The target was phosphoenolpyruvate--glycerone phosphotransferase from Eubacteriales.

Target sequence: MEKIKTDVLKQMFLDGARLIIEKEPYLTEIDSVIGDGDHGEGMKRGCEALIKILETENYVYVDELCRAVSIELIKTMGGASGIIFGTMFLGGISSLGHQEYATAPQIADYFWNGEQAIERRGKARPGQKTMLDALYPACVEMKKAVLETSNIIEVLKRGYQAAVQGVADCRNFQSGIGRSRNFKEKTLGIPDPGAVSVSLWFQAFCLSVDK

Starting binder sequence: SDEKRIVRELIEATKEQIKNFLKEKGVTEFDIDDYDIDDPNFKDKIMEALKPYLSPEDLKEVEESVEFMILFAQ

This is the structural model for those sequences.
């Protein structure tokens, strides 16, 4: 698959939203140990709203689809998570172009520029036990992969594998948040909930396009 | 430009997030569209206006979203 059509990209977001809703209890569990305990509920709320619009709206162009996804997540997910995950999908939208499909280099640039927008607009860096700990390695690997293949399925699989490794690696990071100080021994070996959410998006993307 | 459009879209979506949050909290006497993001006191004016209606925790959540709007506008 060298081009992904808008309808296939829409199905990727639907499958991603459904997987996130399915995994909400796990996200809530790990967030209750190391955070505020609301990440899973926010992700579920945003993904439920997203499914509703994607099941009722038709999109011709990939940029319009991704814009709608991003805006809905910001509006409905709530809090910093809604803003950050919406920025993940909106920040790189110029890389897709106004067209009925996306290529592997466009998909890699899309996610890369989304990651860069989070770093710039959120004043965040990889290695701080955040969602960037999965997204950054995924984006780096996809940018490498497009130098070697034009197959979107292969590029997304490499991105997903790197995201999974990023989730595993962040288990050894410590949050600087004062609340987590009191749970230090309990949070060792626990991944960042936002990083897990990123890996779930890429997992569903791979499964959706490999059908 | 495409970047200016993306920034505008992020700001408008974040306004809608704040409106949804305030609706859930029963706050009806506030409209974020009455405030000018180019005002150097934008954040302080919003926080002062919401202070009578929100718990300190809820006020902090709105403040974080307002800070993202300011960062997007830079």
């Amino acid at each position: 698959m060298e081009k992904i059509k808008t309808d296939v990209l829409k199905q990727m977001f639907l499958d991603g939203a459904r997987l996130i809703i399915e995994k909400e209890p796990y996200l809530t569990e790990i967030d209750s140990v190391i955070g505020d305990g609301d990440h899973g509920e926010g992700m579920k709320r945003g993904c439920e709203a997203l499914i509703k619009i994607l099941e009722t709206e038709n999109y011709v162009y990939v940029d319009e689809l991704c814009r709608a996804v991003s805006i809905e997540l910001i509006k409905t997910m709530g809090g910093a998570s809604g803003i950050i995950f919406g920025t993940m999908f909106l920040g790189g939208i110029s890389s897709l172009g106004h067209q009925e499909y996306a290529t592997a280099p466009q998909i890699a640039d899309y996610f890369w520029n989304g990651e860069q927008a989070i770093e710039r607009r959120g004043k965040a860096r990889p290695g701080q036990k955040t969602m960037l700990d999965a997204l950054y390695p995924a984006c780096v690997e996809m940018k490498k992969a497009v130098l070697e293949t034009s197959n979107i399925i292969e590029v997304l699989k490499r991105g997903y594998q790197a995201a999974v490794q990023g989730v595993a690696d962040c288990r050894n990071f410590q949050s600087g948040i004062g609340r987590s100080r009191n749970f230090k021994e309990k949070t060792l070996g626990i991944p960042d909930p936002g990083a897990v959410s990123v890996s779930l998006w890429f997992q569903a993307f791979c499964l959706s396009v490999d059908k | 430009s495409d970047e200016k459009r993306i920034v505008r879209e992020l700001i408008e979506a974040t306004k809608e997030q704040i409106k949804n949050f305030l609706k859930e909290k029963g706050v009806t006497e506030f409209d974020i569209d009455d405030y000018d993001i180019d005002d150097p006191n934008f954040k302080d004016k919003i926080m002062e206006a919401l202070k009578p209606y929100l718990s300190p925790e809820d006020l902090k959540e709105v403040e974080e979203s307002v800070e993202f709007m300011i960062l997007f506008a830079q």

All structures and binding outcomes described here were computed, and none was measured experimentally.

The first variant, D2S+L10N, was predicted to bind worse than the starting design, which remained the incumbent. In the binder's first helix, D2 had rested against target S94, and L10 against target T87 and L90. The variant could not be placed reliably on the target. A polar amide plausibly suited this largely nonpolar patch less well than leucine, although the effects of the two changes could not be separated.

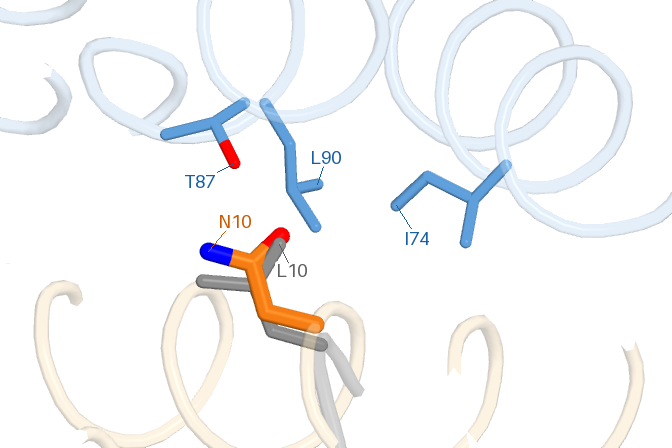
L10N is laid onto the earlier design's pose near target T87 and L90, with the old side chain gray, the new one orange and target residues blue. Each close-up shows one of several predicted models, with close polar atoms joined by dashes; a bond that most other predictions lack is treated as absent in the text.

R5K+Q17R made little difference to modelled binding and was not retained. In the first helix, lysine at position 5 preserved the positive charge beside target R67. Binder Q17 had hydrogen-bonded to the backbone of target I74 and G79; arginine kept these bonds and added one to M77, but no longer packed against I74, G78 or G79. Binder T14 and N20 also lost contacts, so gains and losses may have offset each other.

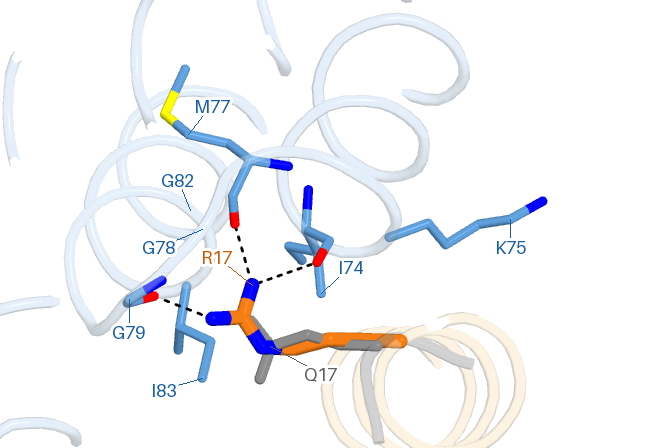
Q17R is shown with target I74, K75, M77, G78, G79 and I83.

T14W+S65F greatly weakened predicted binding. Binder T14, in the first helix, had lain against target I83, which S65 in the third helix only grazed. No dependable bound arrangement emerged for the variant. Two aromatic rings may have crowded a space that accommodated small side chains, but neither could be blamed individually.

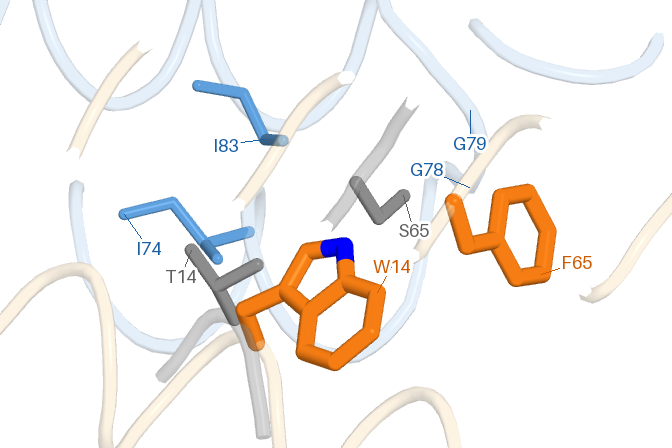
T14W+S65F is shown with target I74, G78, G79 and I83.

According to the prediction, E9L raised affinity, and this variant became the incumbent. Glutamate at this first-helix position had lain against target R67 and formed a salt bridge with it. Leucine gave up the charge pairing but still touched R67 and also reached target L90, suggesting that added nonpolar contact could compensate for the bridge.

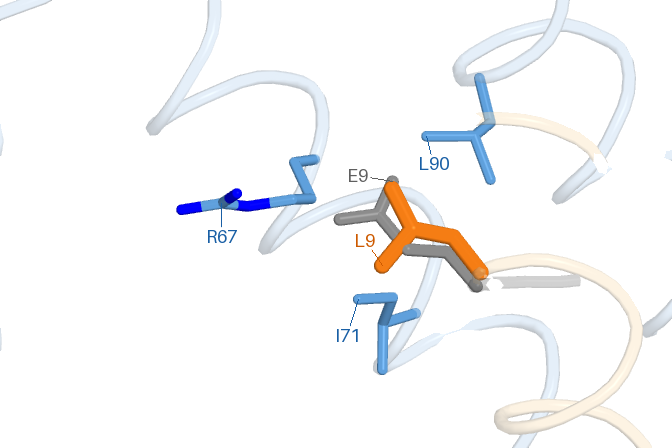
E9L is shown with target R67, I71 and L90.

With R5D+A13F applied, expected binding fell sharply. Aspartate might have relieved the repulsion between binder R5 and target R67, but the variant had no trustworthy placement in which to assess this. Binder A13 had sat against target I74, where the first helix met a target helix. A phenyl ring may have been too large there, though that change was not tested alone.

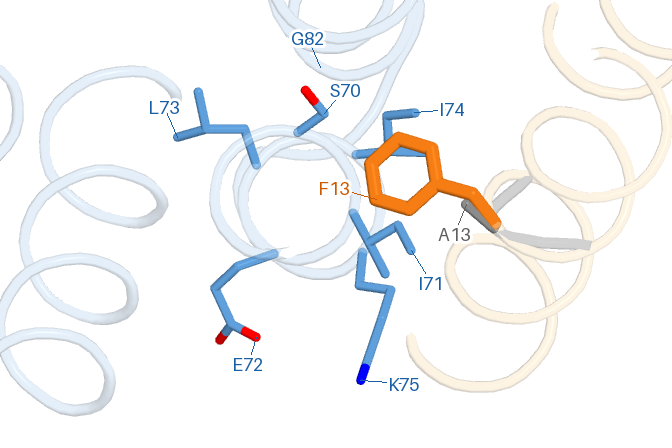
A13F is laid onto the earlier design's pose near target S70, I71, I74 and K75.

The L10H+F72E variant was predicted to bind far worse than the incumbent. Binder L10 had contacted the target helix bearing L90, while F72, in the third helix, had lain against target I83 and R121. The new contacts could not be established with confidence. Both changes put polar groups in place of hydrophobic ones, and any attraction between glutamate and R121 was apparently insufficient to compensate.

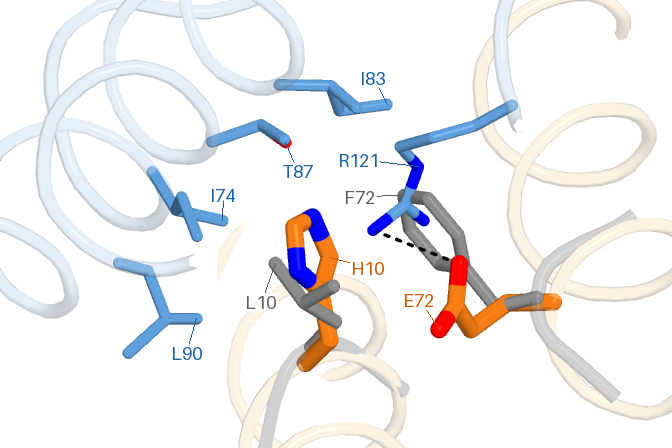
L10H+F72E is shown with target I74, I83, T87, L90 and R121.

L9E+E57K represented a gain in modelled binding, and both changes were carried forward. Binder position 9 recovered its salt bridge with target R67 and relinquished L90. Position 57, in the third helix, made no persistent target contact with either side chain. Because L9E reversed the earlier change, the new incumbent differed from the start only by E57K. This pointed to a benefit from the lysine that the contacts did not explain, and left open whether glutamate or leucine was preferable at position 9 alongside it.

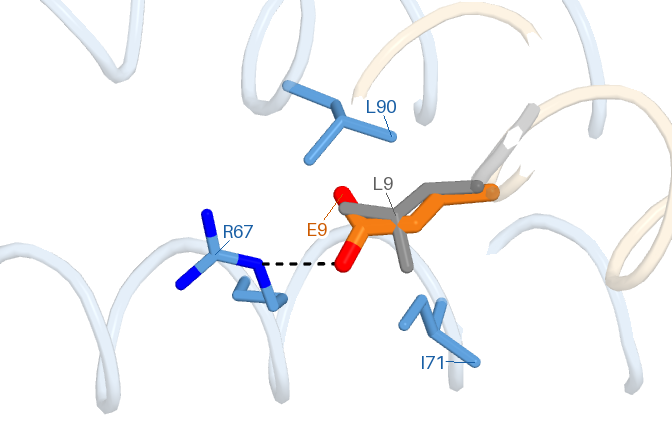
L9E is shown with target R67, I71 and L90.

E3F, near the beginning of the first helix, markedly weakened computed binding. Glutamate had formed a salt bridge with target R121, whereas phenylalanine merely leaned against it. Binder D2 gained a hydrogen bond to target S94, but neither this nor the ring appeared to replace the lost charge pairing.

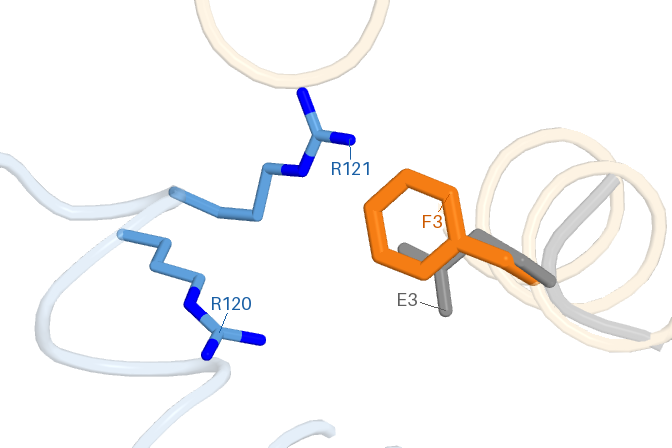
E3F is shown with target R120 and R121.

By the model's estimate, F68L lowered affinity substantially. From the third helix, phenylalanine had spanned target A80, I83, I84 and G122, while leucine reached only A80 and I83. Binder F72 gained contact with target T87, but binder I6 and Q17 lost their packing against target I93 and I83, respectively. Hydrophobicity alone thus seemed inadequate at position 68, where the reach and flat face of the ring probably mattered.

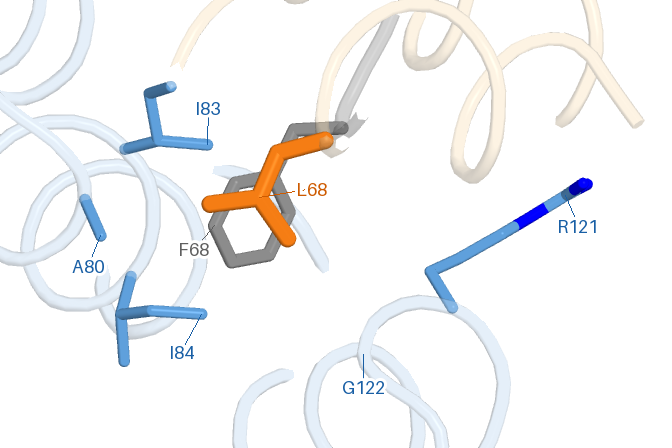
F68L is shown with target A80, I83, I84, R121 and G122.

With R8Q in place, predicted binding was essentially maintained, and the incumbent stood. Neither side chain at this first-helix position engaged the target consistently, which fitted its tolerance for losing a charge. The hydrogen bond from binder D2 to target S94 appeared again without evident benefit.

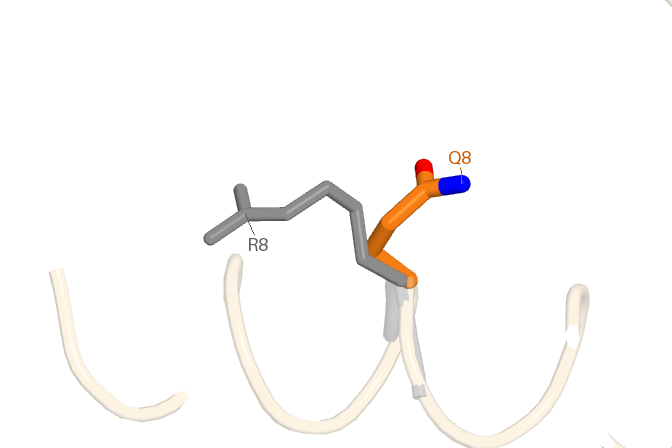
R8Q is shown with no target residue close enough to be drawn.

The I6H+S65I variant bound worse in the prediction. Binder I6 had fitted against target G91 and I93, whereas histidine lay against L90. Isoleucine at position 65 packed against the target loop at G79, which serine had only brushed. Meanwhile, contact with target T87 passed from binder L10 to F72, and binder Q17 lost packing against target I74 and G79. Either change could have disturbed the seating of the first helix.

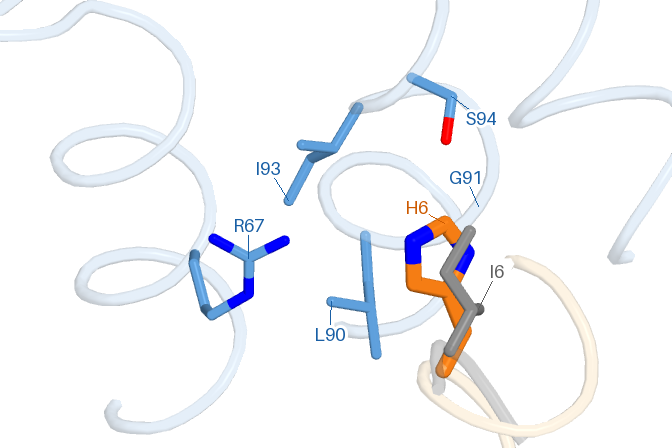
I6H is shown with target R67, L90, G91, I93 and S94.

Q17R on its own amounted to a large loss in modelled binding. Arginine again bonded to the backbone of target I74, M77 and G79, but of glutamine's broad packing only that against I83 survived. Binder I6, T14 and N20 lost their respective contacts with target I93, I83 and K75, although binder D2 and E61 gained hydrogen bonds. The longer side chain may have loosened the surrounding fit. However, similar losses had accompanied the neutral R5K+Q17R variant, which lacked E57K, and the contacts did not explain the difference.

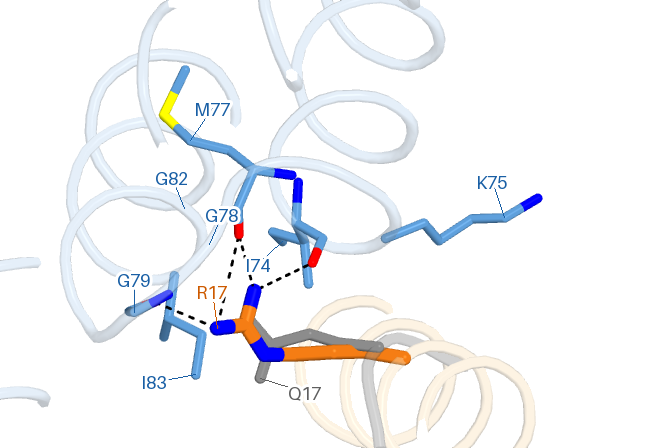
Q17R is shown with target I74, K75, M77, G78, G79 and I83.

E24V left computed binding about as it was and was not adopted. Position 24 lay farther along the binder's first helix, and neither glutamate nor valine held a lasting contact with the target. Binder D2 once more bonded to target S94, a contact that seemed to say little about the outcome.

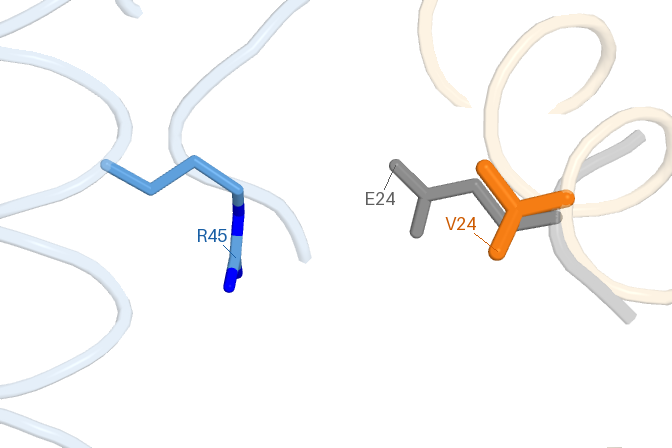
E24V is shown with target R45.

The prediction indicated that V7N increased affinity, and the variant became the incumbent. Valine in the first helix had scarcely reached target R121, whereas asparagine hydrogen-bonded to it. An amide plausibly suited this charged neighbourhood better than a small hydrocarbon side chain. The bond from binder D2 to target S94 also appeared, while binder L71 lost contact with target K123 and the backbone of binder F72 lost its hydrogen bond to R121.

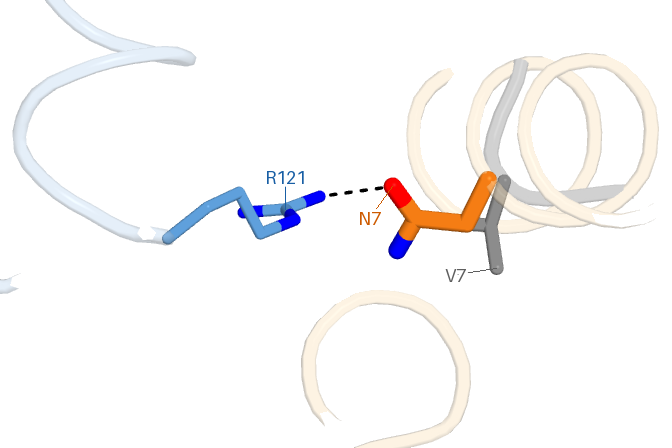
V7N is shown with target R121.

With L10N applied alone, expected binding was severely reduced, and the incumbent was kept. Binder L10 had rested against target L90, and its replacement left no credible bound arrangement. This isolated a change previously paired with D2S and supported the inference that position 10 needed a hydrophobic side chain, in keeping with the result for L10H+F72E.

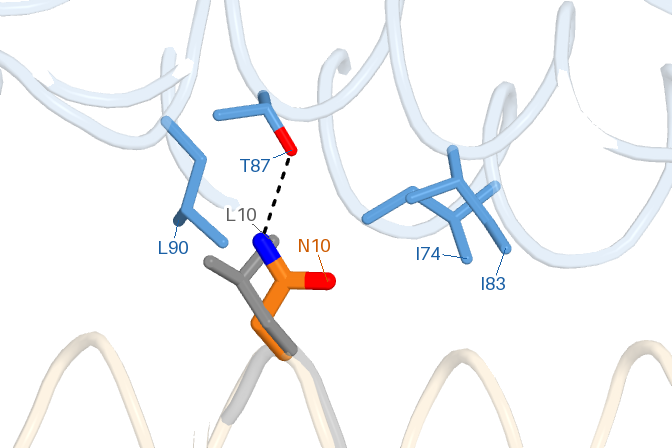
L10N is shown with target I74, I83, T87 and L90.

The best design overall carried V7N+E57K relative to the start. It was predicted to bind far better than the starting design, and its interface was modelled with confidence.

Final binder sequence: SDEKRINRELIEATKEQIKNFLKEKGVTEFDIDDYDIDDPNFKDKIMEALKPYLSPKDLKEVEESVEFMILFAQ

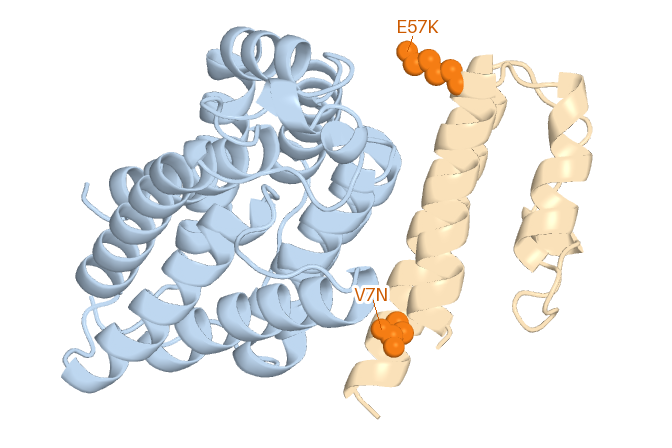
The final complex is shown with the target pale blue, the binder pale orange and the side chains of V7N+E57K as orange spheres.

Taken together, the predictions favored a binder whose first and third helices covered the target's nonpolar surface around I74, I83, I84 and L90. The clearest requirements were a hydrophobic residue such as leucine at binder position 10 and a broad aromatic ring at 68. Paired changes suggested, less firmly, keeping I6 and F72 hydrophobic and positions 13, 14 and 65 small.

Around this core, the predictions favored an acidic residue at binder position 3 and a hydrogen-bonding amide at 7, both facing target R121, with glutamine at 17 meeting the backbone of target I74 and G79. Binder position 9 accommodated either glutamate or leucine beside target R67, lysine was favored at 57 despite its lack of a stable contact, and positions 8 and 24 tolerated the changes tried. The changes to avoid were those that put polar groups into the hydrophobic core, added bulk where the helices lay close, shrank the side chain at 68, or traded the salt bridge at 3 for packing alone.